Nanobody design against a DUF3224 domain-containing protein from Actinomycetota

Target sequence: MTTTRATFEIHLTPIPAGEIEGAIGRFDFTKTWSGGVEGTSRGLMLSGGDPTAGAAGYVAVEVVEATVDGRKGTFLLQQLGTMGTDGQRLDYVVVPGSGTADLTGLTGAVALSVEDGRHEVELTYELP

Starting nanobody: QVQLVETGGGLVQPGGSLRLSCTASGFTFSSYSMYWVRQAPGKGLEWLSGISGSGSTTSYARSVKGRFTISRDNAKNTLYLQMNSLQPDDTAVYFCVKQDSDKPGHEFSFYWGQGTQVTVSS

The predicted pose of the binder on its target:
């Protein structure tokens, strides 16, 4: 079990949701990762609820092309995020079996915090 | 303290134009993606357009592509939405939205302005 720290910058791009537009938001996103995870990712986010009313949620999946503590490959991350009046919860994990190259067999979880506009990440992971 | 103040809404006839402005303060404006989102009466939120911090990347919902133009002036801390060829179904409250709230614990975290009403009616 290894922990590494990183940051990322993210940009969300809204895309049409078709018949469910208005109930569900769709976004493409990209990230640039720095630190213990260094590279880029791109993904898809679906959101629901009304954040102006203080209650919303989202799911996301992203492909990461990166070096993790010097080991290069790709992997997928998945998220389930919720917000409510009593705070926010986030499950942010490596998709099992998704690692390639030097990241084959990667498992792990991400803790995210945003401090002064920075997306700060703690990845706790294992490699075989 | 983050503030987003929308202006430029109002009543306009079909086929008309409006330019919405959003003046930002309390954060480094050029570092954040910004968005326009609308809510029509009795409807959910529709994310219309986004723009990267530098202004180099923009995106549009299909319903407004070709009619609406997002832009920003980072020297004036101001986000814009130029709306042309307005139709009655563009009637909504239009919100200026900043990526990342003050207390985010996840990535779908935004700071919302109070919104400005746009009414398209003959």
């Amino acid at each position: 079990m290894t922990t590494t720290r990183a940051t990322f910058e993210i940009h969300l791009t809204p895309i049409p949701a078709g018949e469910i537009e208005g109930a569900i938001g769709r976004f493409d996103f990209t990230k640039t990762w720095s630190g213990g995870v260094e590279g880029t990712s791109r993904g898809l986010m679906l959101s629901g609820g009304d954040p102006t009313a203080g209650a919303a949620g989202y799911v996301a999946v992203e492909v990461v092309e990166a070096t993790v503590d010097g080991r290069k490959g790709t992997f997928l991350l998945q998220q389930l995020g919720t917000m409510g009046t009593d705070g926010q919860r986030l499950d942010y994990v490596v998709v099992p079996g998704s690692g390639t190259a030097d990241l084959t067999g990667l498992t792990g979880a991400v803790a995210l915090s945003v401090e002064d506009g920075r997306h700060e990440v703690e990845l706790t992971y294992e490699l075989p | 303290q983050v503030q987003l103040v929308e202006t430029g809404g109002g009543l306009v006839q079909p086929g008309g134009s409006l330019r919405l402005s959003c003046t930002a303060s309390g954060f480094t404006f050029s570092s954040y993606s910004m968005y326009w989102v609308r809510q029509a009466p009795g409807k959910g939120l529709e994310w219309l357009s986004g723009i990267s911090g530098s202004g180099s990347t923009t995106s549009y919902a299909r319903s407004v592509k070709g009619r609406f133009t997002i832009s920003r002036d980072n020297a004036k801390n101001t986000l814009y939405l130029q709306m042309n060829s307005l139709q009655p179904d563009d009637t909504a409250v239009y919100f200026c939205v900043k990526q990342d709230s003050d207390k985010p614990g996840h990535e779908f975290s935004f700071y919302w302005g109070q919104g400005t009403q746009v009414t398209v009616s003959s």

The site lay mostly on the target's strands. The binder's CDR1 and CDR2 met the stretch from target His11 to Pro14, with CDR1 also reaching the loop at Gly117. CDR3 lay against a largely hydrophobic surface that included target Phe27, Met45, Tyr58 and Met83. Residues are numbered sequentially along each chain, not by an antibody scheme. All structures and binding outcomes here were computed rather than measured. Each step mutated the best design so far, called the template.

Step 1. The S33R variant's predicted grip on the target was looser than before. Ser33 in CDR1 had hydrogen-bonded to target His11, and with arginine the binder could not be placed reliably. The long side chain may not have fitted where a small hydroxyl had.

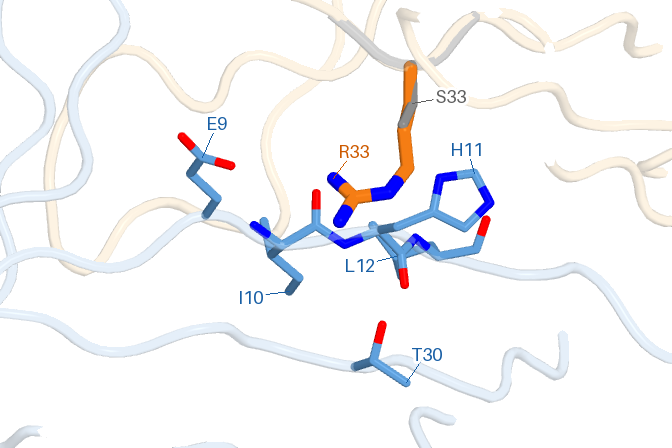
S33R laid onto the earlier pose near target His11 and Leu12, with the old side chain gray, the new one orange and target residues blue. Throughout, dashed lines are the polar contacts of just the one model drawn; the text counts only contacts that most of the models share.

Step 2. Y35P was modelled as likely to bind more loosely than the template. The binder's Tyr35 had rested against target Leu12 and Pro14 and hydrogen-bonded to the Leu12 backbone. The variant had no dependable pose, plausibly because proline offered neither the aromatic ring nor the hydroxyl.

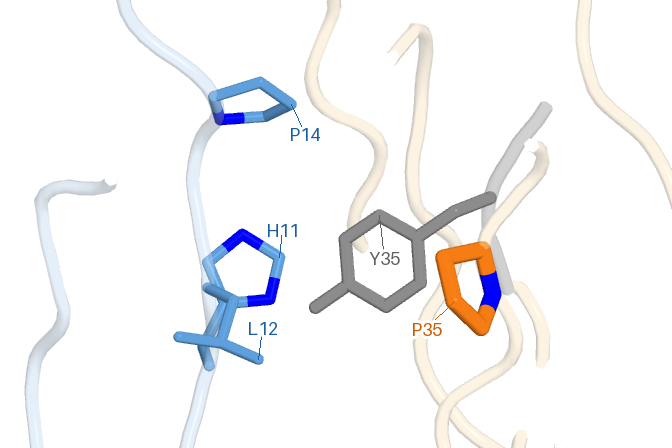
Y35P beside target His11, Leu12 and Pro14.

Step 3. For E107P, binding was expected to be far stronger than the template's. Glu107 in CDR3 had formed a salt bridge with target Lys31 and hydrogen bonds with Tyr58 and Gln79, but sat near the negative charge of Glu62. The pose shifted, and proline settled against target Pro51, Ala56, Gly57 and Tyr58. CDR1 gained hydrogen bonds to target Asp116 and Ile10, while binder Asp100 lost its bond to His119. Relief of repulsion and a stiffer, less polar loop may both have helped. This variant became the template.

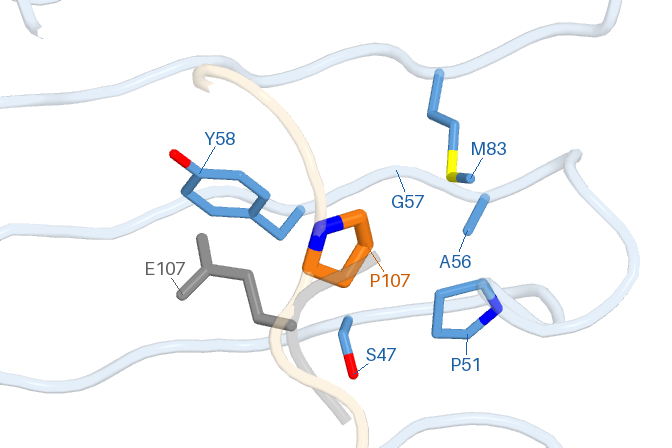
E107P, with the old binder laid onto the new pose, near target Pro51, Ala56, Gly57 and Tyr58.

Step 4. S59L gave a much worse predicted binder. In the shifted pose, Ser59 in CDR2 had hydrogen-bonded to target His11. Leucine could not make that bond and added bulk, which may explain why no convincing complex emerged.

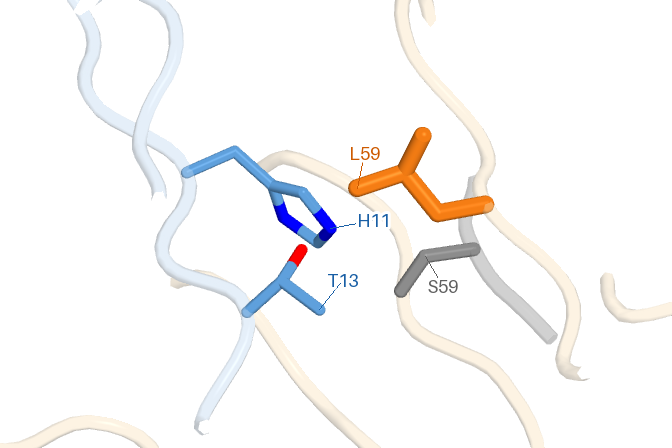
S59L beside target His11 and Thr13.

Step 5. The S31R variant's modelled grip was tighter than before. Ser31 in CDR1 had touched target Gly117; arginine kept that contact and extended to Arg118. The extra packing apparently outweighed the cost of bringing two positive charges together. The mutation was carried forward.

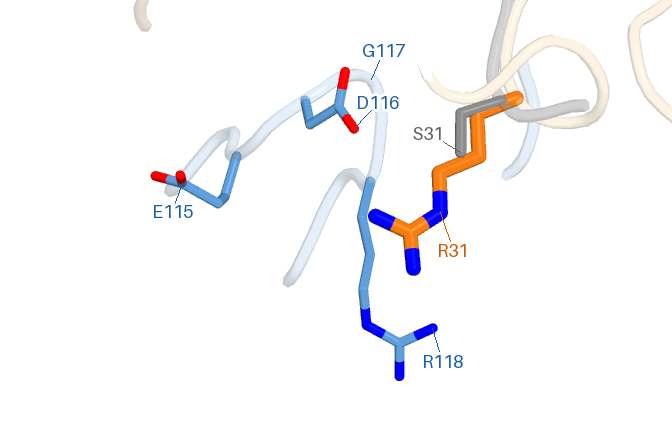
S31R beside target Asp116, Gly117 and Arg118.

Step 6. Y32S with S101T was predicted to bind far more loosely than the template. The binder's Tyr32 had packed against and hydrogen-bonded to target Asp116 and Gly117, whereas serine held no lasting contact. Thr101 in CDR3 reached target His119, but binder Ser52 lost its bond to Glu9. Losing the tyrosine seemed the likelier cause, though neither mutation was tested alone.

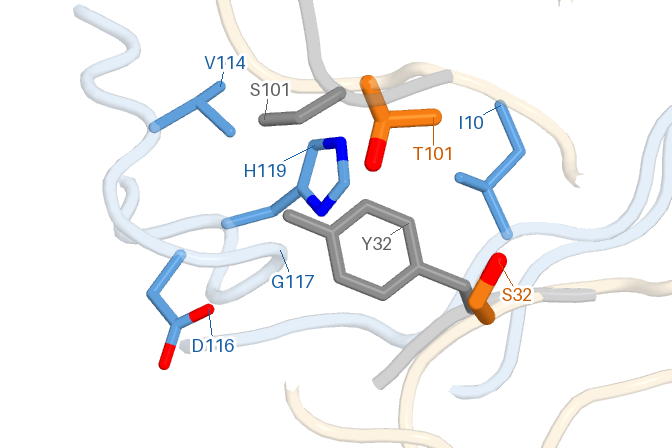
Y32S and S101T near target Val114, Asp116, Gly117 and His119.

Step 7. For Y35R, expected binding was far weaker than the template's. Binder Tyr35 had covered target His11 and Leu12 and bonded to the Leu12 backbone; the arginine variant could not be positioned with confidence. Together with Y35P, this suggested a need for tyrosine's flat, uncharged ring and polar tip.

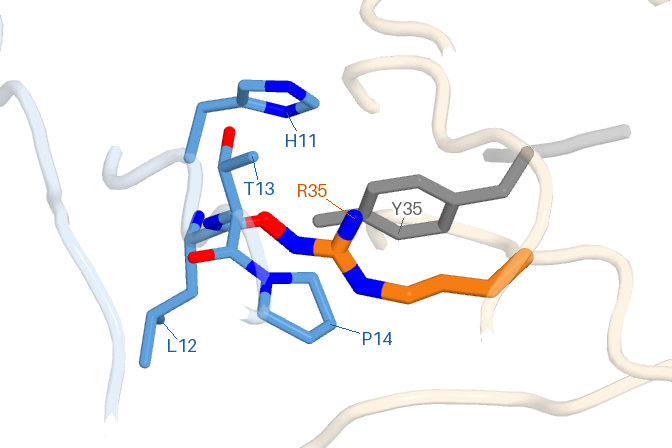
Y35R beside target His11, Leu12, Thr13 and Pro14.

Step 8. R31W with S52Y made a much worse binder in the prediction. Binder Arg31 had lain against target Gly117 and Arg118, while Ser52 in CDR2 had bonded to Glu9 and touched His11. No trustworthy pose remained. Either large aromatic might have crowded its site, and their effects could not be separated.

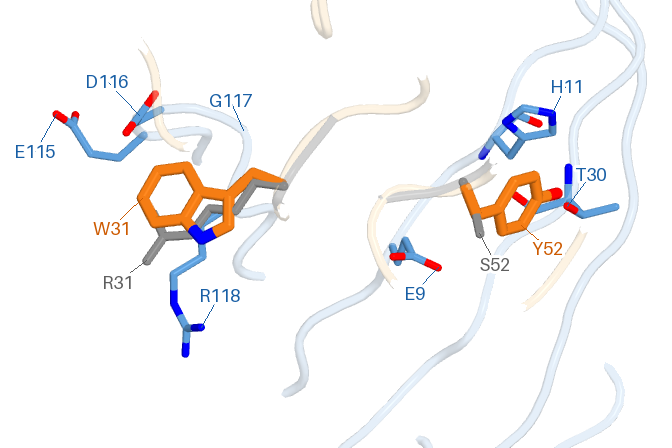
R31W and S52Y laid onto the earlier pose, near target Glu9, His11, Gly117 and Arg118.

Step 9. With D102R and H106Q, the computed grip was tighter than before. CDR3 position 102 only grazed the target with either side chain. Gln106 kept the histidine's contact with target Met83 but not Gln88, which binder Lys103 now met, and CDR2 lost hydrogen bonds to target Glu9. These contacts did not readily explain the gain. Both mutations entered the template.

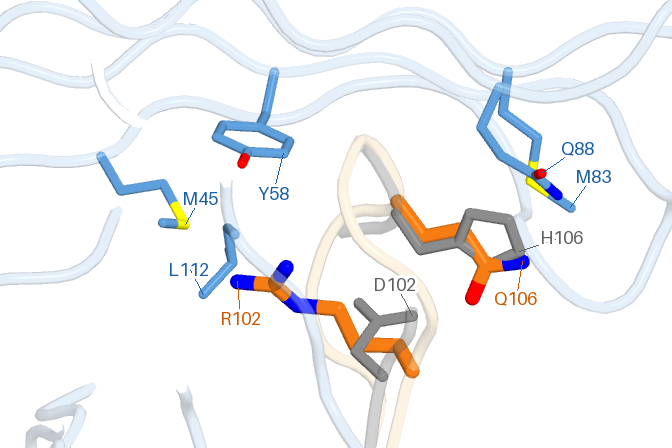
D102R and H106Q near target Tyr58, Met83, Gln88 and Leu112.

Step 10. R31Y with P104S was modelled as binding far more loosely than the template. By now, binder Arg31 made a salt bridge and a backbone hydrogen bond with target Asp116. Tyrosine lost both, although it bonded to Arg118. In CDR3, Pro104 had packed against target Leu112 and Val114; serine bonded to the Leu112 backbone but left Val114. The new bonds apparently did not repay the lost charge pairing or hydrophobic contact.

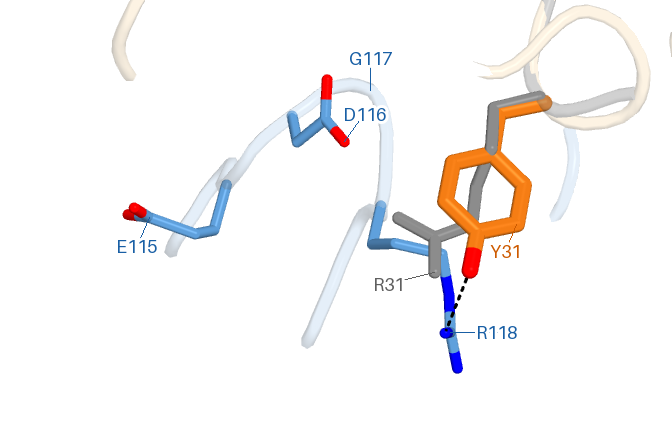
R31Y beside target Asp116, Gly117 and Arg118.

Step 11. For I51H with G53Y, both in CDR2, binding was expected to be far weaker. Position 51 only brushed target His11 before and after, while Tyr53 gained packing against target Glu9. Binder Pro104 lost target Val114, but the contacts offered no clear reason for so large a drop.

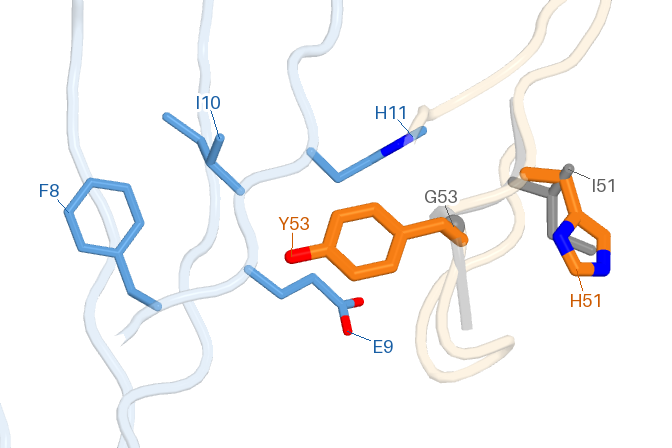
I51H and G53Y near target Glu9, Ile10 and His11.

Step 12. R31T with P107E gave a much worse predicted binder. Binder Thr31 kept the bond to the backbone of target Asp116 but lost the salt bridge. Binder Glu107 left the proline's patch at target Ser47, Ala56, Gly57 and Tyr58 for Leu12 and His119. Neighbouring Phe108 moved off target Ile10 and Leu12, and binder Gly105 lost its backbone bond to Thr82. Either the missing charge pair or the rearranged CDR3 could have been responsible.

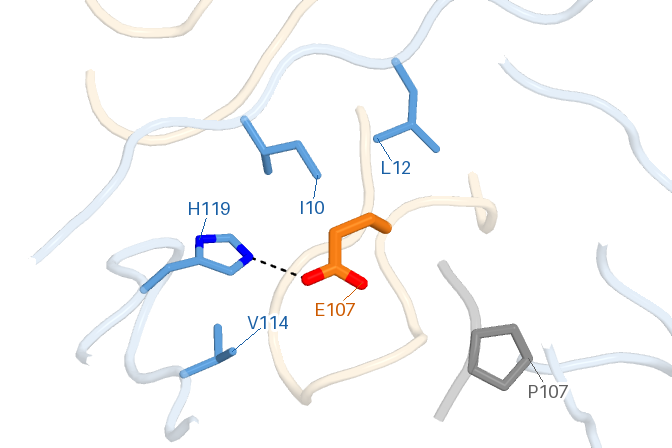
P107E, with the old binder laid onto the new pose, near target Leu12 and His119.

Step 13. The G50Y variant's predicted grip was far looser than before. Gly50 in CDR2 had scarcely reached target His11. Tyrosine packed against it, but binder Ser33 lost its bond to His11, Ser52 its packing there, and Tyr35 its packing against target Leu12. The ring seemed to make its contact by displacing its neighbours.

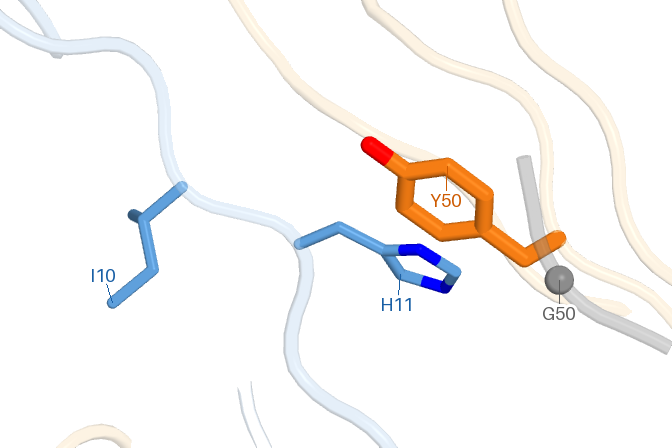
G50Y beside target Ile10 and His11.

Step 14. R31D with Q99E was computed to bind far more loosely than the template. Binder Asp31 kept none of the arginine's contacts, and binder Thr28 and Tyr32 also lost their bonds to target Asp116. CDR3 position 99 remained marginal, near target Leu12. Repulsion between the two aspartates was a plausible cause, though R31D was not tested alone.

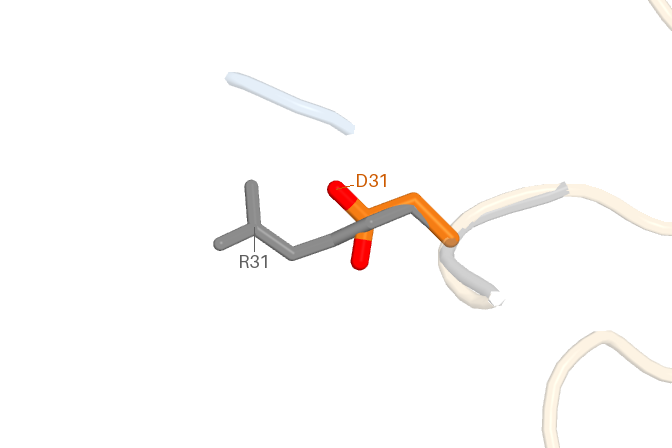
R31D, with the old binder laid onto the new pose and no target residue close enough to draw.

Step 15. For Q99F with Q106L, both in CDR3, expected binding was far weaker than the template's. Phe99 packed against target Ile10 and Leu12, which glutamine had only skimmed, and Leu106 added target Gln88 to the existing Met83 contact. The added contacts left the loss unexplained.

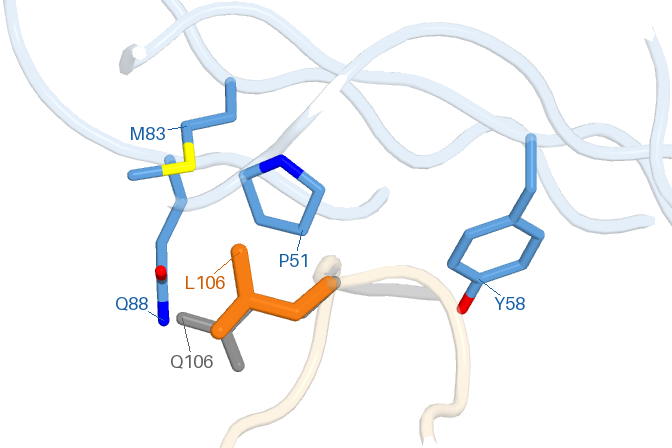
Q106L near target Tyr58, Met83 and Gln88.

The best design came from step 9 and carried S31R, D102R, H106Q and E107P. It was predicted to bind far better than the start, with a confidently modelled interface.

Final nanobody: QVQLVETGGGLVQPGGSLRLSCTASGFTFSRYSMYWVRQAPGKGLEWLSGISGSGSTTSYARSVKGRFTISRDNAKNTLYLQMNSLQPDDTAVYFCVKQDSRKPGQPFSFYWGQGTQVTVSS

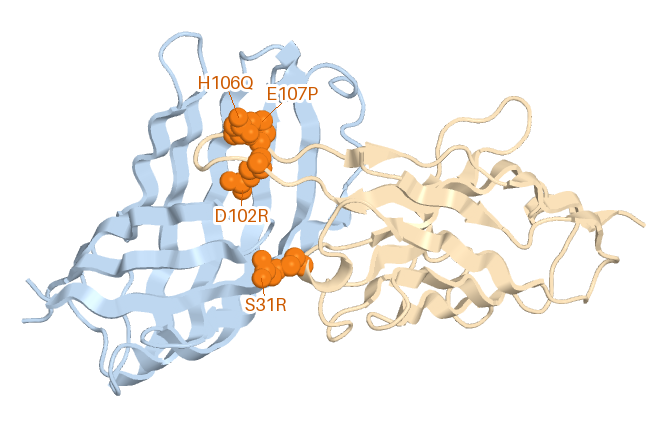
The final complex, with the target pale blue, the binder pale orange and side chains that differ from the start as orange spheres.

The predictions favored a binder that held three parts of this target. On the hydrophobic surface, they preferred proline to glutamate at binder position 107, against target Ala56, Gly57 and Tyr58; this was the only large gain. Around it, binder Pro104 met target Leu112 and Val114, Phe108 covered Ile10, Leu12 and Met45, and Gly105 paired with the Thr82 backbone. Binder Arg102 and Gln106 were supported only as a pair.

At the target's Asp116 loop, the predictions favored a long, positive side chain at binder position 31, with Tyr32 packing and hydrogen-bonding beside it. Every replacement of either fared far worse, although each came with a second mutation.

Along target Glu9 to Leu12, they favored Tyr35 and small binder residues: serines at 33, 52 and 59 and glycine at 50, with Ser54 and Ser56 bonding to Glu9. They argued against added bulk around target His11, a negative charge facing Asp116, and assuming that a larger side chain helps simply because it touches more of the target.